Researcher: The surface this antibody Fv covers is a patch of strands, flanking helices and loops on the heme-degrading monooxygenase IsdG.

The target sequence is: MSVVKINAISVPEGAGPELEKRFAARKHAVDQEPGFEGFQLLRPTAGEDRYFVVTTWASEEDFQRWRDGRMPAAHAAEQGGRPAPVATGADLLEFEVVDLG

The starting Fv is: VH: QVQLQESGPGLVKPSQTLSLTCSFSGFSILNPNVVPGWIRQPSGKGLEWLAHIKANGSTNYNPSLKSRLTISKDTSKNQVSLKITSVTAADTAVYFCAREHKYLTIIESWGQGTLVTVSS VL: DIQMTQSTSSLSASVGDRVTITCRASQSIDTDLNWYQQKPGKAVKLLIYWAKYLQSGVPSRFSGSGSGTDYTLTISSLQQEDFATYFCQQSYTTHFTFGQGTKLEIK

How do the two meet?

Modeller: All structures and binding effects here are computed, and only experiments could confirm them. Numbering is sequential along each chain. HC and LC mark the binder's heavy and light chains, and unmarked residues are the target's. HC Tyr103 lies against Ile9, Phe23 and Val53, the first two HC loops reach the helix bearing Trp66 and Arg67, and the LC covers residues from Pro12 to Arg22.

Researcher: What comes of HC serine 28 to tyrosine with LC tryptophan 50 to glutamine?

Modeller: The predicted effect is strongly negative. Originally HC Ser28 touches Val86, and LC Trp50 spreads across Glu18, Leu19 and Arg22. The variant cannot be placed reliably, so losing that broad ring is only a possible cause.

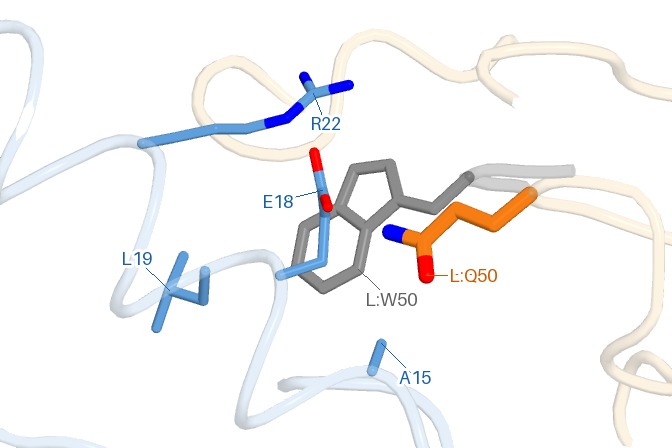
LC tryptophan 50 to glutamine, with the old side chain gray, the new one orange, and target residues Ala15, Glu18, Leu19 and Arg22 blue. In every panel, a dashed line is a polar contact in that particular model; only those that persist from model to model count as bonds in the text.

Researcher: And HC alanine 55 to valine with HC tyrosine 103 to phenylalanine?

Modeller: This step is expected to enhance affinity, and it becomes the incumbent, the design later steps build on. HC Val55 keeps alanine's contact with Arg67 and also reaches Trp66. HC Phe103 loses a backbone hydrogen bond with Arg26 but adds Asn7 to Ile9, Phe23 and Val53. Fuller packing at either site could be responsible.

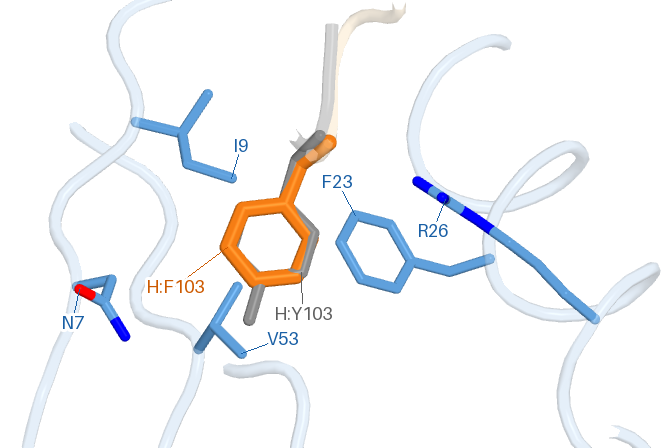
HC tyrosine 103 to phenylalanine among target Asn7, Ile9, Phe23, Arg26 and Val53.

Researcher: What about HC phenylalanine 103 to isoleucine and LC tyrosine 53 to phenylalanine?

Modeller: They are expected to reduce affinity. The shorter, branched isoleucine recovers the Arg26 bond but loses Asn7 and Val53, and other HC contacts with Ile9, Trp66 and Arg67 disappear. LC Phe53 keeps Ala15 and Glu18 and adds Gly14, so the HC substitution seems the likelier cause.

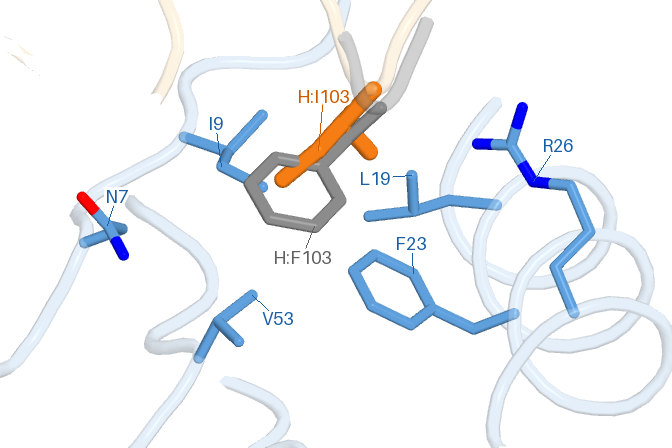
HC phenylalanine 103 to isoleucine near target Asn7, Ile9, Phe23 and Val53.

Researcher: HC serine 28 to arginine, together with HC leucine 104 to tryptophan?

Modeller: A large negative effect is predicted. In the incumbent, HC Ser28 grazes Val86 and Ala87, while HC Leu104 rests on Ile9. Both replacements are much bigger and might crowd the interface, but no dependable arrangement emerges to show it.

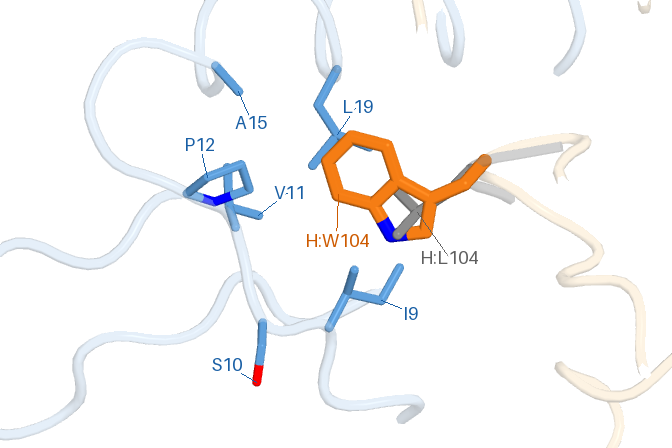
HC leucine 104 to tryptophan beside target Ile9, Val11, Pro12 and Leu19.

Researcher: How do HC leucine 30 to glutamine and HC asparagine 56 to glycine fare?

Modeller: The predicted effect is neutral, so the incumbent stays. Glutamine lies along Arg67 as leucine does. Asparagine only brushes Trp66 and Arg67, and glycine makes a hydrogen bond to Arg67 through the two backbones, which needs no side chain.

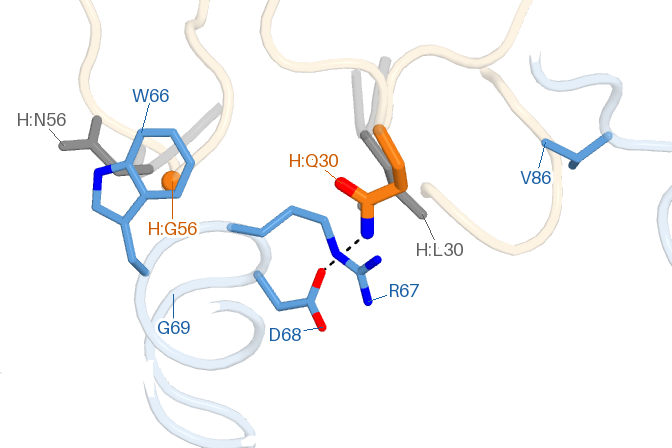
HC asparagine 56 to glycine and HC leucine 30 to glutamine, near target Trp66, Arg67 and Val86.

Researcher: And HC valine 55 to tryptophan with LC tyrosine 53 to glycine?

Modeller: That pair is expected to reduce affinity sharply, and its placement is uncertain. Tryptophan may be too bulky for valine's spot against Trp66 and Arg67, while glycine removes the ring covering Ala15 and Glu18.

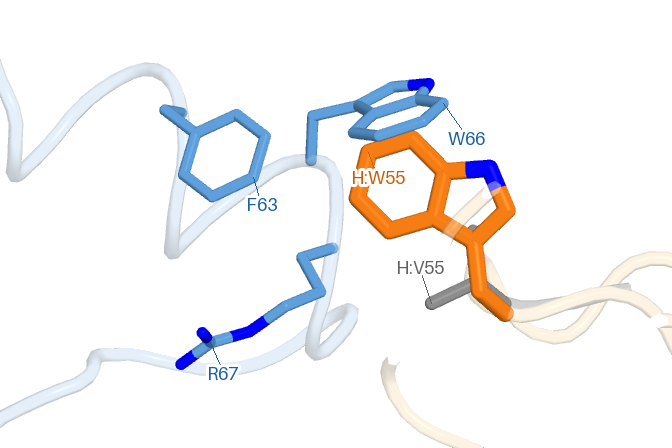
HC valine 55 to tryptophan, overlaid on the incumbent's pose, with target Phe63, Trp66 and Arg67.

Researcher: What follows from HC glycine 26 to leucine and HC asparagine 33 to alanine?

Modeller: The predicted effect is strongly positive, and both carry forward. Glycine hardly reaches Thr88, whereas leucine settles against Val86, a natural hydrophobic partner. Alanine trades asparagine's packing on Asn7 for faint contact with Asn7 and Ala90. The gain may come from burying more nonpolar surface or from removing a polar amide that is costly to bury.

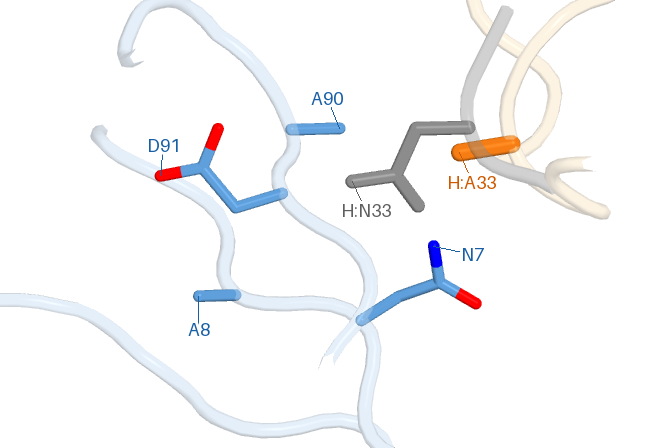
HC asparagine 33 to alanine beside target Asn7, Ala8, Ala90 and Asp91.

Researcher: HC asparagine 56 to phenylalanine, plus HC phenylalanine 103 to methionine?

Modeller: This step is expected to reduce affinity greatly. Both positions keep their packing partners, and methionine adds the backbone bond with Arg26, but HC Pro32 and HC Val55 lose Trp66. Perhaps the new ring displaces them, or flexible methionine fills its site less snugly.

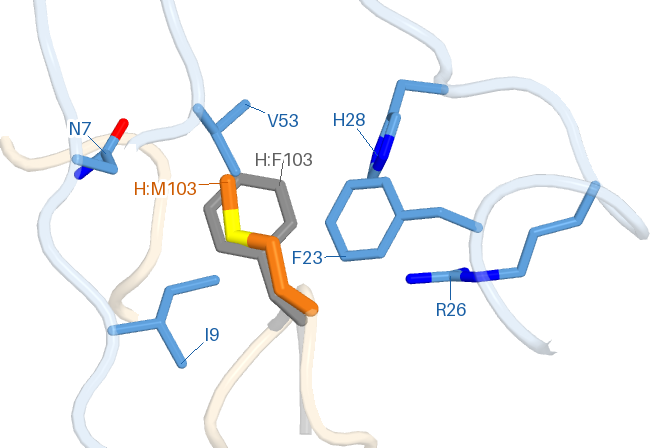
HC phenylalanine 103 to methionine among target Ile9, Phe23, Arg26 and Val53.

Researcher: What of HC asparagine 56 to aspartate with LC tryptophan 50 to aspartate?

Modeller: The predicted effect is heavily negative, with no trustworthy bound structure. HC Asn56 normally lies against Trp66 and Arg67, and LC Trp50 against Glu18, Leu19 and Arg22. Despite the nearby arginines, the LC aspartate would cover Leu19 poorly and could repel Glu18.

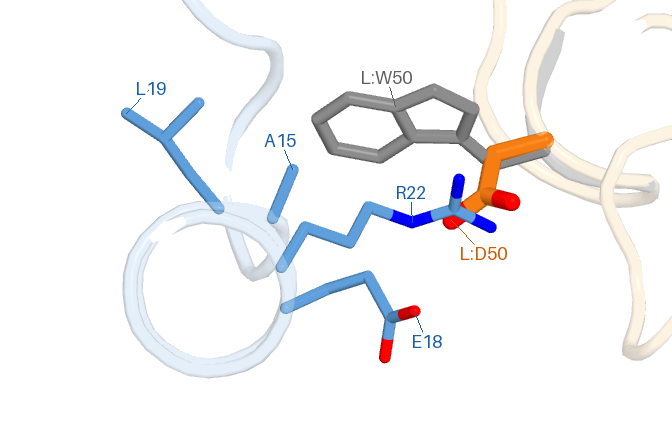
LC tryptophan 50 to aspartate, overlaid on the incumbent's pose, with target Glu18, Leu19 and Arg22.

Researcher: And HC alanine 33 to serine with HC phenylalanine 103 to serine?

Modeller: Here the predicted effect is negative. HC Ser33 stays in light contact, now with Asn7 and Asp91. HC Ser103 keeps Phe23 and gains the Arg26 backbone bond but loses Asn7, Ile9 and Val53, and the binder shifts. A small polar residue probably leaves this hydrophobic site underfilled.

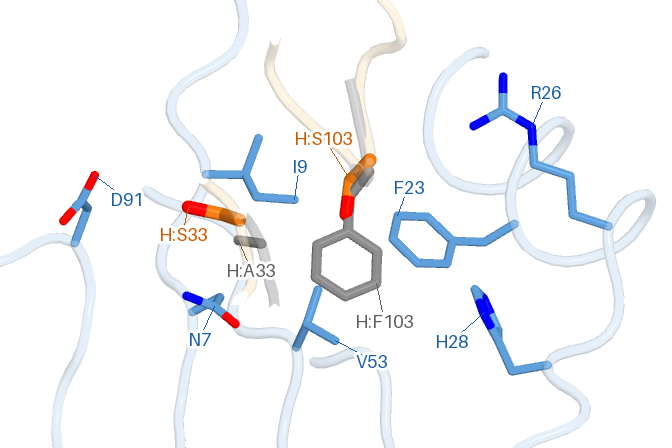
HC phenylalanine 103 to serine and HC alanine 33 to serine, with target Asn7, Ile9, Phe23 and Asp91.

Researcher: How about HC leucine 30 to alanine and HC arginine 99 to threonine?

Modeller: Together they are expected to reduce affinity. Alanine still meets Arg67, while threonine loses arginine's marginal contact with Thr88 and Ala90. These small differences do not clearly explain the decline.

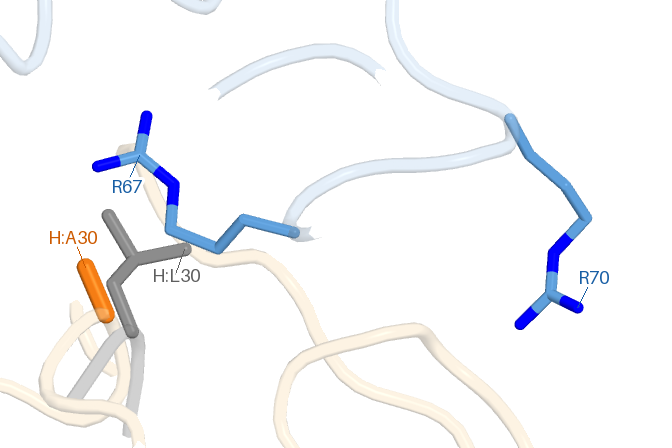
HC leucine 30 to alanine beside target Arg67 and Arg70.

Researcher: HC serine 58 to glutamate, with LC tyrosine 53 to tryptophan?

Modeller: The predicted effect is positive, making this the incumbent. Neither HC side chain holds a steady contact with the target. LC Trp53 keeps Pro12 and Ala15 and exchanges Glu18 for Gly14. Its wide ring plausibly suits the exposed backbone around a glycine, though the HC glutamate could contribute indirectly.

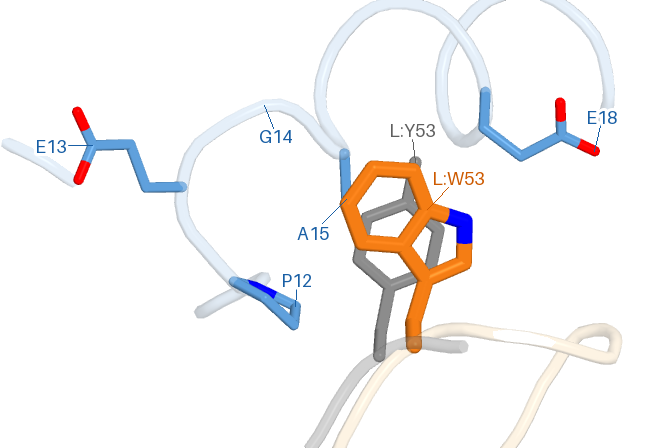
LC tyrosine 53 to tryptophan near target Pro12, Gly14, Ala15 and Glu18.

Researcher: What does HC phenylalanine 103 to tyrosine do alone?

Modeller: Expected affinity is essentially unchanged, and phenylalanine stays. Tyrosine keeps the same packing and adds the Arg26 backbone bond, while HC Ala33 closes on Asn7. The ring seems to matter more than the hydroxyl, which suggests HC Val55 supplies the earlier paired gain, although the background now differs.

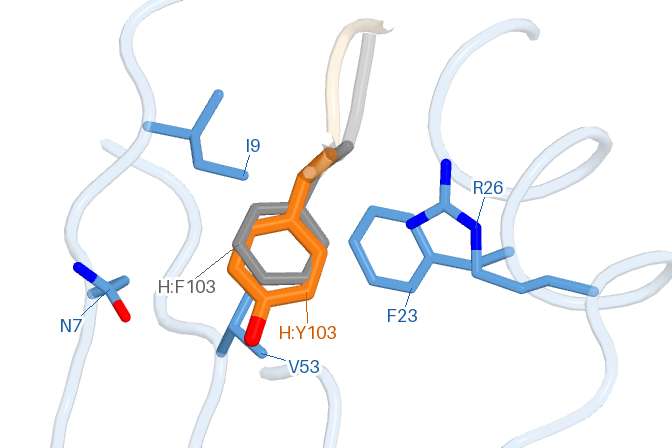
HC phenylalanine 103 to tyrosine among target Asn7, Ile9, Phe23, Arg26 and Val53.

Researcher: And LC aspartate 30 to glutamate with LC leucine 54 to isoleucine?

Modeller: The predicted effect is negligible. Before and after, the acidic residue skims Arg22 and the hydrophobic one skims Pro12. These conservative substitutions at the rim are not kept.

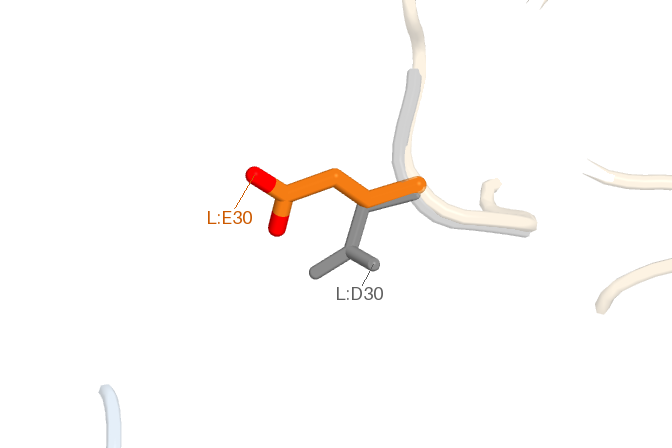
LC aspartate 30 to glutamate, with no target residue close enough to draw.

Researcher: What happens with HC asparagine 31 to phenylalanine and HC asparagine 56 to leucine?

Modeller: They are expected to reduce affinity substantially. Phenylalanine keeps Leu92 and adds Thr88, but cannot make asparagine's hydrogen bond to Asn7. Leucine touches Arg67 as well as Trp66. However, the binder moves, parting HC Leu30 from Arg67 and HC Pro32 from Phe63, so the added hydrophobic bulk may unseat these loops.

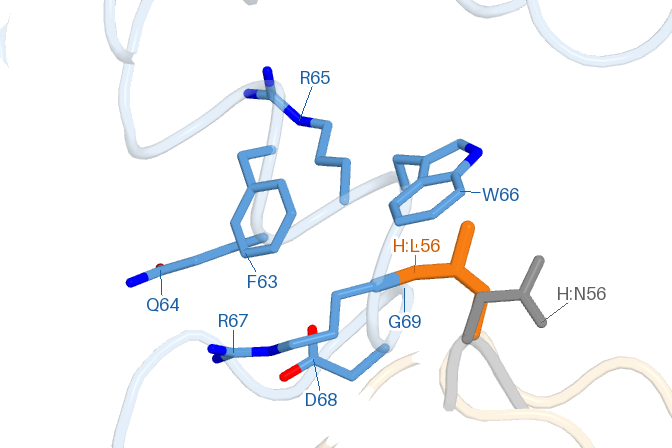
HC asparagine 56 to leucine beside the target stretch from Phe63 to Gly69.

Researcher: HC phenylalanine 27 to tryptophan, alongside HC asparagine 56 to threonine?

Modeller: No real change is predicted, and the incumbent remains. Tryptophan lies against Asp91, where phenylalanine only grazes Ala87 and Thr88. Threonine, small and polar like asparagine, preserves the Trp66 contact.

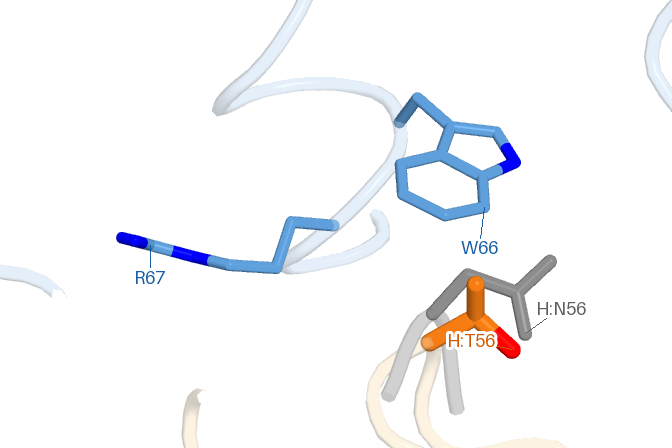
HC asparagine 56 to threonine beside target Trp66 and Arg67.

Researcher: How do HC valine 55 to aspartate and LC aspartate 32 to tyrosine fare?

Modeller: Their predicted effect is strongly negative. HC Asp55 loses Arg67 and leaves a charge against the ring of Trp66. LC Tyr32 still touches Arg22, but the salt bridge is gone. Either could be costly.

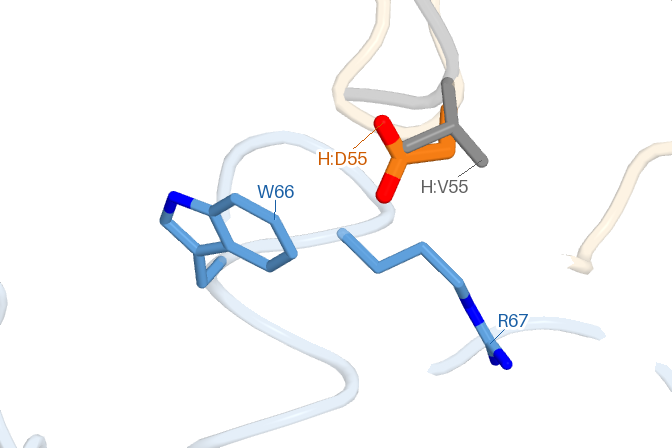
HC valine 55 to aspartate beside target Trp66 and Arg67.

Researcher: And HC glycine 57 to tyrosine?

Modeller: This substitution is expected to enhance affinity and is kept. Glycine has no stable contact, whereas tyrosine reaches Arg70, Met71, Pro72 and His75. Elsewhere HC Ser28 gains Val86, HC Leu30 gains Pro83 and HC Ser72 gains His75, while HC Pro32 loses Phe63. The ring probably helps by extending the covered surface.

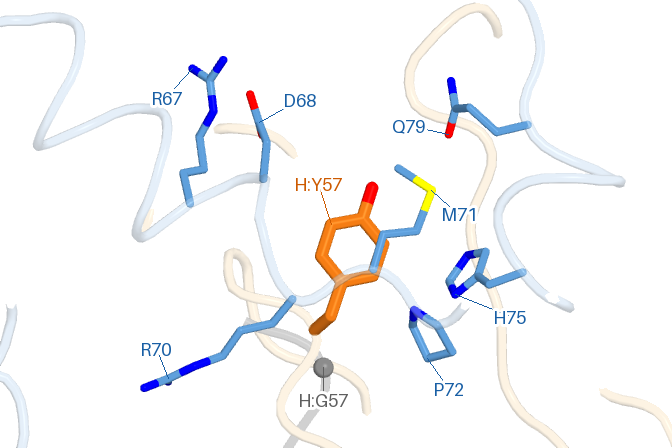
HC glycine 57 to tyrosine with target Arg70, Met71, Pro72 and His75.

Researcher: Which design ranks highest overall?

Modeller: That one, with predicted binding far better than the start's. It carries HC Leu26, HC Ala33, HC Val55, HC Tyr57, HC Glu58, HC Phe103 and LC Trp53, and its interface is modelled with confidence.

Its sequence is: VH: QVQLQESGPGLVKPSQTLSLTCSFSLFSILNPAVVPGWIRQPSGKGLEWLAHIKVNYETNYNPSLKSRLTISKDTSKNQVSLKITSVTAADTAVYFCAREHKFLTIIESWGQGTLVTVSS VL: DIQMTQSTSSLSASVGDRVTITCRASQSIDTDLNWYQQKPGKAVKLLIYWAKWLQSGVPSRFSGSGSGTDYTLTISSLQQEDFATYFCQQSYTTHFTFGQGTKLEIK

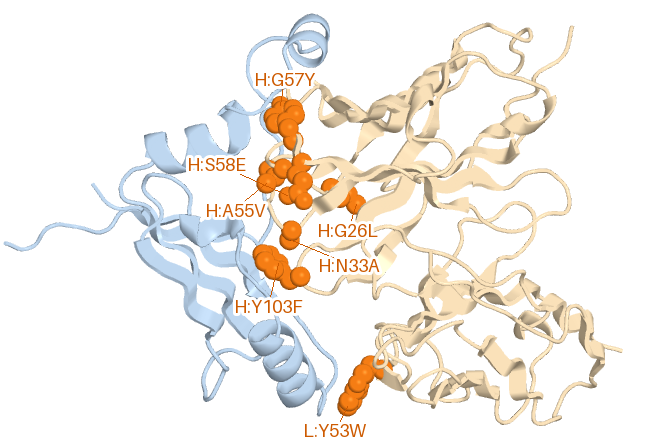
The whole final complex, with the target pale blue, the binder pale orange, and side chains that differ from the start as orange spheres.

Researcher: What does this target want from a binder?

Modeller: The predictions favor phenylalanine or tyrosine at HC 103 against Ile9, Phe23 and Val53, and tyrosine at HC 57 against Arg70, Met71, Pro72 and His75. Paired steps, which are less conclusive, favor a compact hydrophobe at HC 55 by Trp66, leucine at HC 26 with alanine at HC 33, and tryptophans at LC 50 and LC 53 over the stretch from Pro12 to Arg22.

The favored polar contacts are LC Asp32 with Arg22 and HC Asn31 with Asn7 and Asp91. The final model also uses the framework, pairing HC Lys83 with Glu78, and HC Asp74 and HC Thr75 with Gln79, though no step probes these.

Paired steps argue against nonaromatic residues at HC 103, aspartate or tryptophan at HC 55, large hydrophobes at HC 56, added bulk at HC 28 or HC 104, and giving up the LC rings or the Arg22 salt bridge.